User: The target is glycylpeptide N-tetradecanoyltransferase: MLLLEHKHRQQCYDTQSSMQTEIFSFKEIAVQGLQKKKVGRGYNDSLVDPYLLFNLPREKMMVEINFLCVHKKLRSKRVAPVLIREITRRVNLEGIFQAVYTAGVVLPKPVGTCRYWHRSLNPRKLIEVKFSHLSRNMTMQRTMKLYRLPEAPKTSGLRPMTVKDVPAVHRLLKEYLSLFNLVPVMSPEEVQHWLLPQENIIDTYVVENSDGKLTDLLSFYTLPSTIMNHPVHHSLKAAYSFYNVHTTTTLLDLMGDALILAKAKGFDVFNALDLMENKTFLEKLKFGIGDGNLQYYLYNWKCPSMGSEKVGLVLQ

The starting minibinder is: SDDGIRVEIESVETKRWRKNGHKVVEWTITLRISDDDDDDPDDDETLVATFVLYRGILTLTSVEVYS

Here is the predicted structure of the unmutated complex.
Amino acid sequence: MLLLEHKHRQQCYDTQSSMQTEIFSFKEIAVQGLQKKKVGRGYNDSLVDPYLLFNLPREKMMVEINFLCVHKKLRSKRVAPVLIREITRRVNLEGIFQAVYTAGVVLPKPVGTCRYWHRSLNPRKLIEVKFSHLSRNMTMQRTMKLYRLPEAPKTSGLRPMTVKDVPAVHRLLKEYLSLFNLVPVMSPEEVQHWLLPQENIIDTYVVENSDGKLTDLLSFYTLPSTIMNHPVHHSLKAAYSFYNVHTTTTLLDLMGDALILAKAKGFDVFNALDLMENKTFLEKLKFGIGDGNLQYYLYNWKCPSMGSEKVGLVLQ
Amino acid sequence: SDDGIRVEIESVETKRWRKNGHKVVEWTITLRISDDDDDDPDDDETLVATFVLYRGILTLTSVEVYS
Repeated sequence: MLLLEHKHRQQCYDTQSSMQTEIFSFKEIAVQGLQKKKVGRGYNDSLVDPYLLFNLPREKMMVEINFLCVHKKLRSKRVAPVLIREITRRVNLEGIFQAVYTAGVVLPKPVGTCRYWHRSLNPRKLIEVKFSHLSRNMTMQRTMKLYRLPEAPKTSGLRPMTVKDVPAVHRLLKEYLSLFNLVPVMSPEEVQHWLLPQENIIDTYVVENSDGKLTDLLSFYTLPSTIMNHPVHHSLKAAYSFYNVHTTTTLLDLMGDALILAKAKGFDVFNALDLMENKTFLEKLKFGIGDGNLQYYLYNWKCPSMGSEKVGLVLQ
Repeated sequence: SDDGIRVEIESVETKRWRKNGHKVVEWTITLRISDDDDDDPDDDETLVATFVLYRGILTLTSVEVYS
């Protein structure tokens, strides 16, 4: 049975129904670090996979399912279960039996739940368009001073990623992602596709040390949003944290530089989920906790739930 | 499911081709939407949804509704 067929079929389209949504997927998704758990007979013993019982990593080709959350014509027609059942059957005939998806609504049963956090880069604009609010104890002037950033990043050797960096970025990312349980498995070609800088899509910076080795990377992707009902501002430029790998530079310093770079590129807000190691920098870098969650789901793959810090998968 | 609303698959059309050396599969799914308590076919709606599978990405490319 499809995980998307249940009685709470709402809300992926609620506050963001006017925002552009990208549909994408990774060809391979790995679940790592899972351990066998003793379970009751009436719970899931018929679905227990022997590989999961021995805590072995399993890599599966998956499809990302995005369309239920955003398409207006599907919301009021009660047609989604029928479409999902049929398209699932058709995808299965192509040899793909697992899927990964995320939703803002709670469905049974997420493998992980992550919280959105937001860092103001242009607080005046964000307050003017009512994305954020001026605190009772703060003037606009004090608020702008609070979020002020240096004009240039501080990490030596930080530069944009180029195509020659792909093998080193692939190696850095693969090694770093081994720390988490739900991760993408990327080929070098997929690393190039998802991470090589493209204007208004993805920004990736690497840290090259004095020996010419890459030691760190940061990345963020662009999702514009349309501003309604404002005579001057027609869009909000939002950056979203993607994958950030640290071996020499601290994650705090690396993400501080990401904020500086995003501000310099004209972003109004920098967004991050509390996944991977992000909790170590969110408050320190003046991110505010958001009111939105993102739940991660696996179809046709039994997986124990995990804390957000074990989620190493970012879907654009 | 809602009481009184019936959704049936009327047809599924499949197209296949290659793009940049990779397989593309397209499904066009046609649904008939009717009221269980009303046998009047003039009240039925038709929904046509088109999906494309390319390089592991399943995309909903169009949705049209007709009455």

Where do they meet?

Advisor: The binder's four strands lie across a largely helical site. Target Leu74, Val79, Val82, Leu83, Ile87 and Val91 offer a hydrophobic surface, bordered by charged residues. All structures and binding outcomes here are computed, not measured.

User: Binder Gly56, in a loop, grazes target Ser25 and Met62 through Glu64. Does G56N improve or worsen binding?

Advisor: It improves predicted binding and becomes the working design. The binder shifts, Asn56 forms a backbone hydrogen bond with target Glu64, and binder Ile57 meets target Trp194. Replacing flexible glycine may steady the loop.

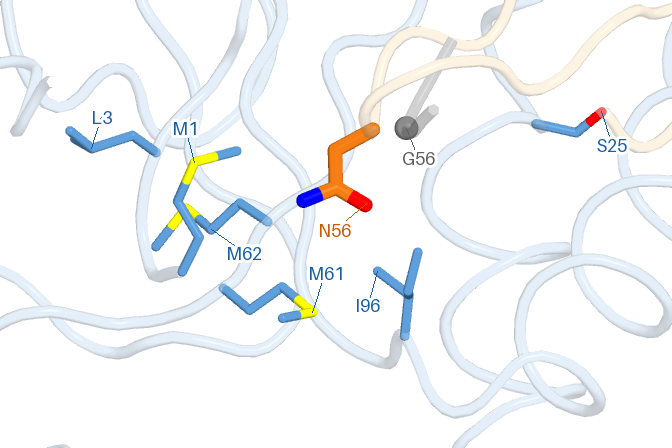
G56N, with the old residue gray, the new orange, and target residues including Ser25 and Met62 blue. Dashes in these pictures mark polar contacts in a single prediction; only those that persist from model to model count as bonds in the text.

User: Binder Ile29, Ile33, Phe51 and Leu58 together cover target Val79, Leu83, Ile87 and Val91. Is I29A+I33V+F51R+L58F a gain, loss, or wash?

Advisor: A large predicted loss, with no reliable placement. Shrinking hydrophobic side chains and burying a charge could both contribute.

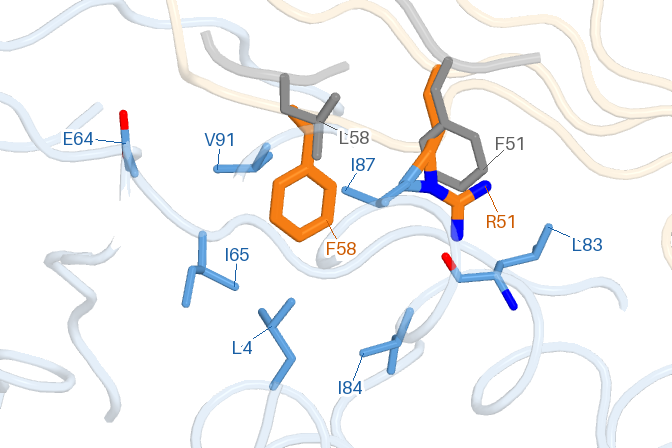
L58F and F51R near target Leu83, Ile87 and Val91.

User: Binder Val7 touches target Val79 and Val82. Does V7M push affinity up or down?

Advisor: Neither, in the model, so valine stays. Methionine keeps both contacts and adds target Arg78, apparently to little benefit.

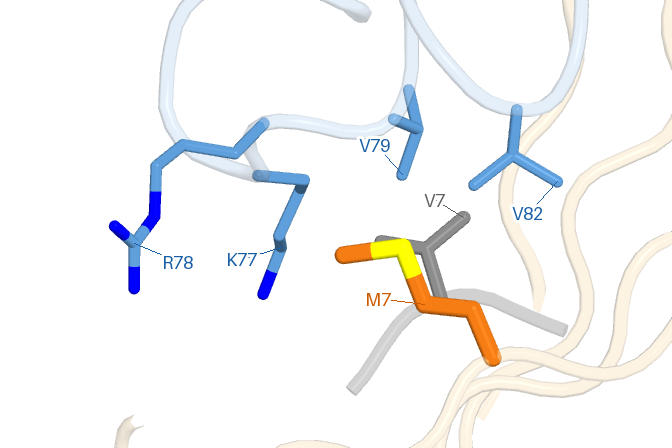
V7M beside target Arg78, Val79 and Val82.

User: Binder Arg16 pairs with target Glu94, while binder Phe51, Ile57 and Leu60 cover target Leu68, Ile87 and Trp194. Does R16M+F51W+I57P+L60Y help or hurt?

Advisor: It hurts predicted binding badly, leaving no dependable pose. Proline may disrupt the strand, though its effect is inseparable from the lost charge and added bulk.

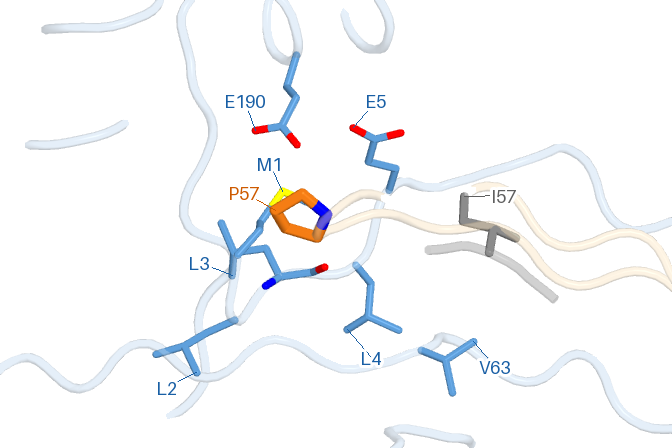
I57P laid onto the earlier pose, near target Leu4, Val63 and Glu190.

User: Binder Ile5 has no steady partner, Ile29 touches target Leu83, Glu86 and Ile87, and binder Arg55 hydrogen-bonds to target His193. Quick check on I5F+I29W+R55H: gain, loss, or wash?

Advisor: A predicted loss. Trp29 also reaches target Arg90, but the binder shifts, losing hydrogen bonds to target His193 and Glu64. Tryptophan may be too bulky here.

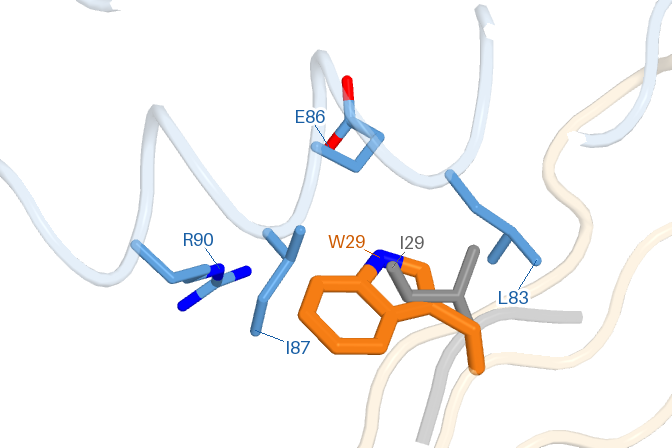
I29W among target Leu83, Glu86, Ile87 and Arg90.

User: Binder Leu31 touches target Leu83, and binder Ile57 touches target Trp194; binder Ile5 and Glu45 lack steady partners. Which way does I5F+L31K+E45N+I57V move affinity?

Advisor: Down, by prediction. Lys31 moves to target Val79 and Val82, and the binder loop's bond to target Glu64 disappears. A charge probably suits that hydrophobic patch poorly.

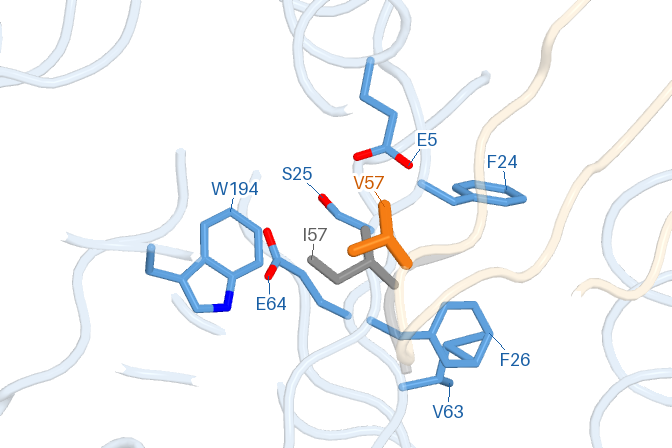
I57V near target Ser25 and Trp194.

User: Binder Leu53 rests against target Glu94. Does L53Y improve or worsen binding?

Advisor: It worsens modelled binding. Tyrosine reaches target Phe26 and Ile96, but binder Asn56 and Ile57 lose target Glu64 and Trp194. Accommodating the ring seems to displace the loop.

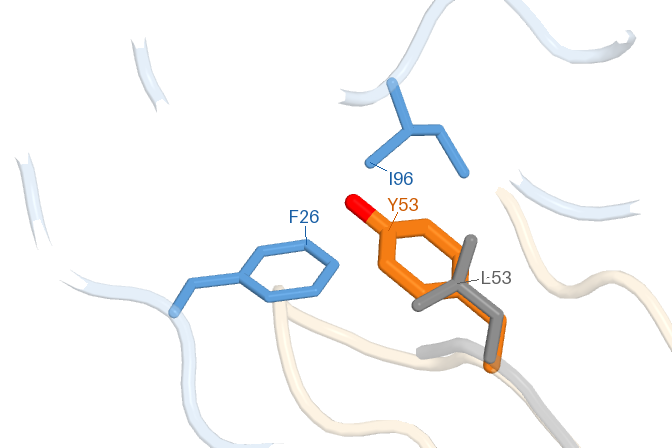
L53Y near target Phe26 and Ile96, with the old binder laid onto the new pose.

User: Binder Val63 contacts target Leu74. Is V63L a gain, loss, or wash?

Advisor: A predicted wash, so it is not kept. Leucine adds target His71, while binder Leu47 loses target Val79, perhaps an even trade.

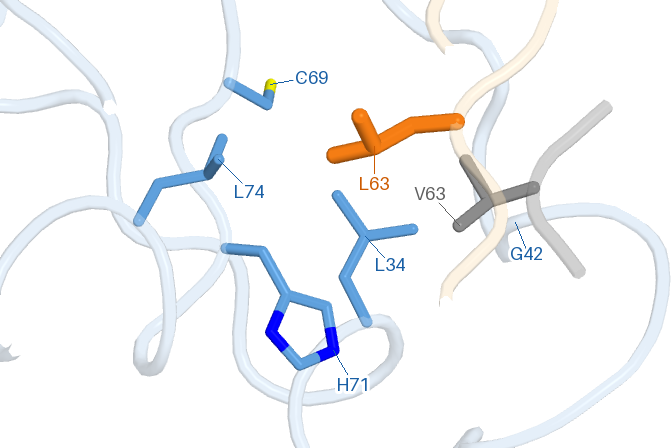
V63L beside target His71 and Leu74.

User: Binder Trp27 spans target Ile87, Arg90, Val91 and Glu94. Binder Leu53, Arg55 and Asn56 meet target Glu94, His193 and Glu64, respectively. Does W27Y+L53R+R55K+N56L send affinity up or down?

Advisor: Far down, as modelled. Leu56 keeps the backbone bond, but Tyr27 no longer reaches target Val91 or Glu94, and Lys55 trades target His193 for Glu190. Thinner coverage of the helix may contribute.

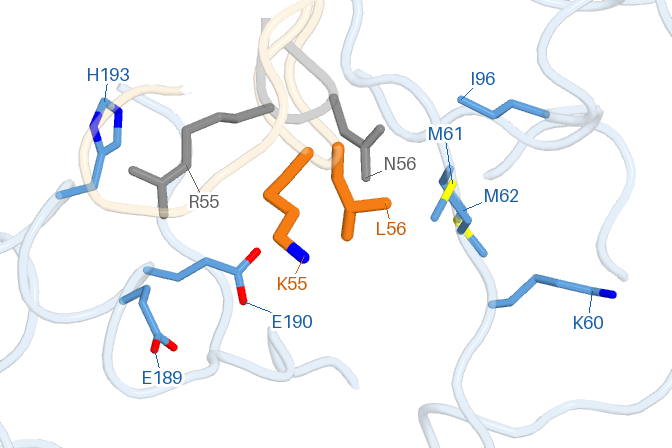
N56L and R55K near target Met61, Met62, Glu190 and His193.

User: Binder Leu31, Ile33 and Leu47 cover target Leu74, Val79 and Leu83, and binder Asn56 bonds to target Glu64. Does L31K+I33T+L47M+N56F help or hurt?

Advisor: Predicted binding is far worse, and no trustworthy pose emerges. Polar side chains facing the hydrophobic patch are a plausible cause.

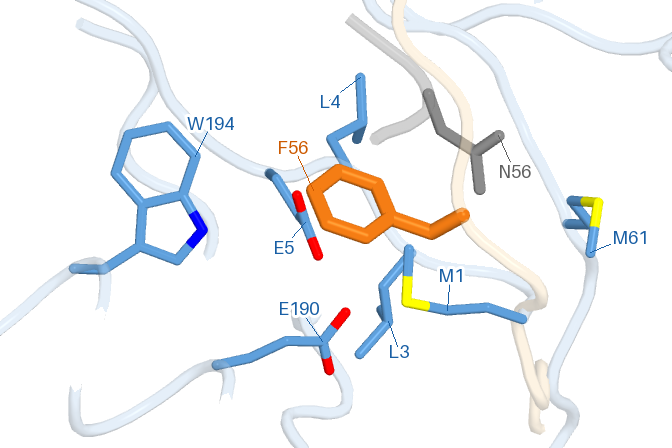
N56F laid onto the earlier pose, near target Met61, Glu190 and Trp194.

User: Binder Val7 touches target Val79 and Val82, and binder Val25 grazes target Glu94; binder Lys19 and Val65 have no steady partners. V7K+K19E+V25I+V65F: gain, loss, or wash?

Advisor: A predicted gain, and all four join the working design. Lys7 keeps those contacts and hydrogen-bonds to target Arg78's backbone, Ile25 settles against target Glu94, and Phe65 meets target Lys73, Leu74 and Lys77. Longer side chains probably extend the interface, though no single mutation can be credited.

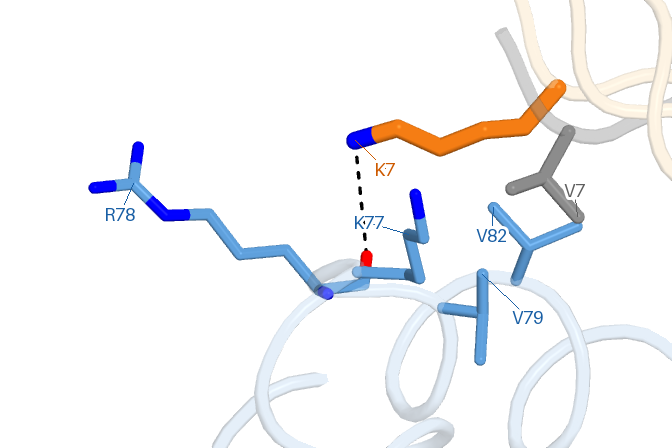
V7K beside target Arg78, Val79 and Val82.

User: Binder Ile9 touches target Val82 and Glu86; binder Val24 and Asp39 make no lasting contact. Does I9V+V24A+D39P raise or lower affinity?

Advisor: It lowers expected affinity. Val9 retains only target Glu86, and binder Lys7 also loses target Val82. The alanine or proline might unsettle the binder's fold.

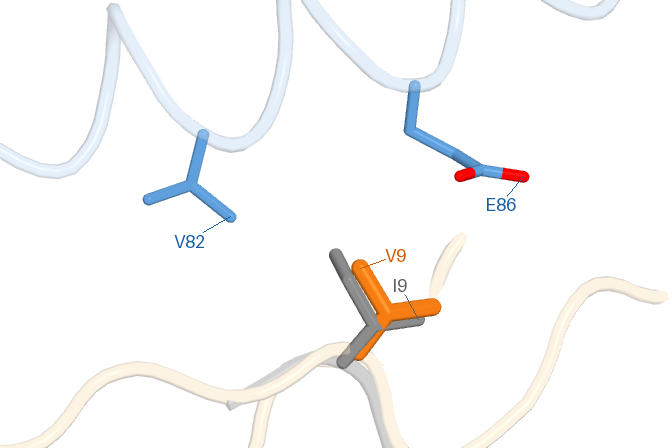
I9V beside target Val82 and Glu86.

User: Binder Gly4 sits in a loop without a steady partner. Does G4S improve or worsen binding?

Advisor: Neither; the prediction looks neutral, and glycine stays. The pose shifts, but serine finds no partner either.

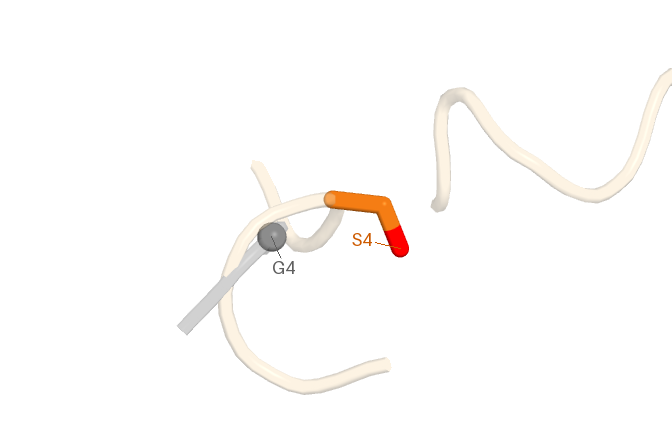
G4S, with no target residue close enough to draw.

User: Binder Thr14 brushes target Arg90. Is T14Y a gain, loss, or wash?

Advisor: A computed loss. Tyrosine only skims target Glu94, whose salt bridge to binder Arg16 breaks, and binder Phe51 and Leu60 leave target Phe67. The ring may nudge the sheet out of place.

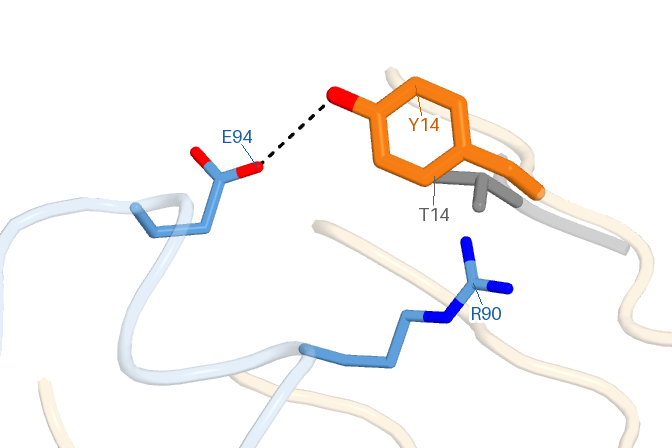
T14Y near target Arg90 and Glu94.

User: Binder Ile9 still touches target Val82 and Glu86, while binder loop residues Asn20 and Asp43 lack steady contacts. Does I9V+N20D+D43N push affinity up or down?

Advisor: Up, by prediction, making this the working design. Val9 keeps only target Glu86, and binder Leu31 regains target Leu83. Both also happen in the earlier I9V mutant, so these contacts don't explain the gain; the accompanying mutations presumably make the difference.

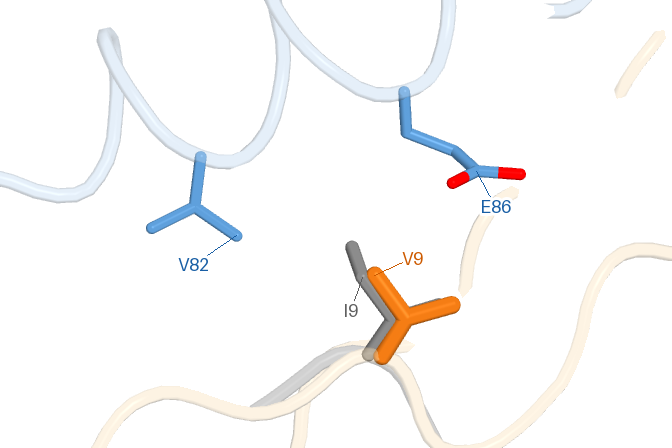
I9V with target Val82 and Glu86.

User: Which design is best overall?

Advisor: The one carrying V7K+I9V+K19E+N20D+V25I+D43N+G56N+V65F, predicted to bind far better than the start, with a confidently modelled interface: SDDGIRKEVESVETKRWREDGHKVIEWTITLRISDDDDDDPDNDETLVATFVLYRNILTLTSVEFYS

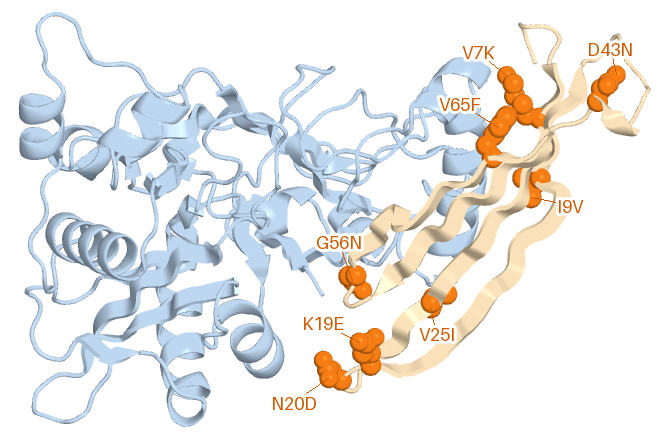
The final complex, with the target pale blue, the binder pale orange and mutated side chains as orange spheres.

User: What does this target want from a binder?

Advisor: The predictions favor a hydrophobic sheet face, with binder Trp27, Ile29, Leu31, Ile33, Leu47, Phe51 and Leu58 covering the target's nonpolar residues from Leu74 to Val91. They also favor backbone pairing of binder Asn56 and Leu58 with the target strand carrying Glu64 and Asn66; G56N is the only gain traced to one mutation.

At the rim, the favored design pairs binder Arg16 with target Glu94, and binder Arg55 with target Glu189 and His193. Binder Lys7, Ile25 and Phe65 add reach, though they are supported only as a group.

The predictions disfavor tyrosine at binder positions 14 and 53. Combined mutants also suggest avoiding charged or smaller residues in the hydrophobic face, tryptophan at binder position 29, and proline at 57.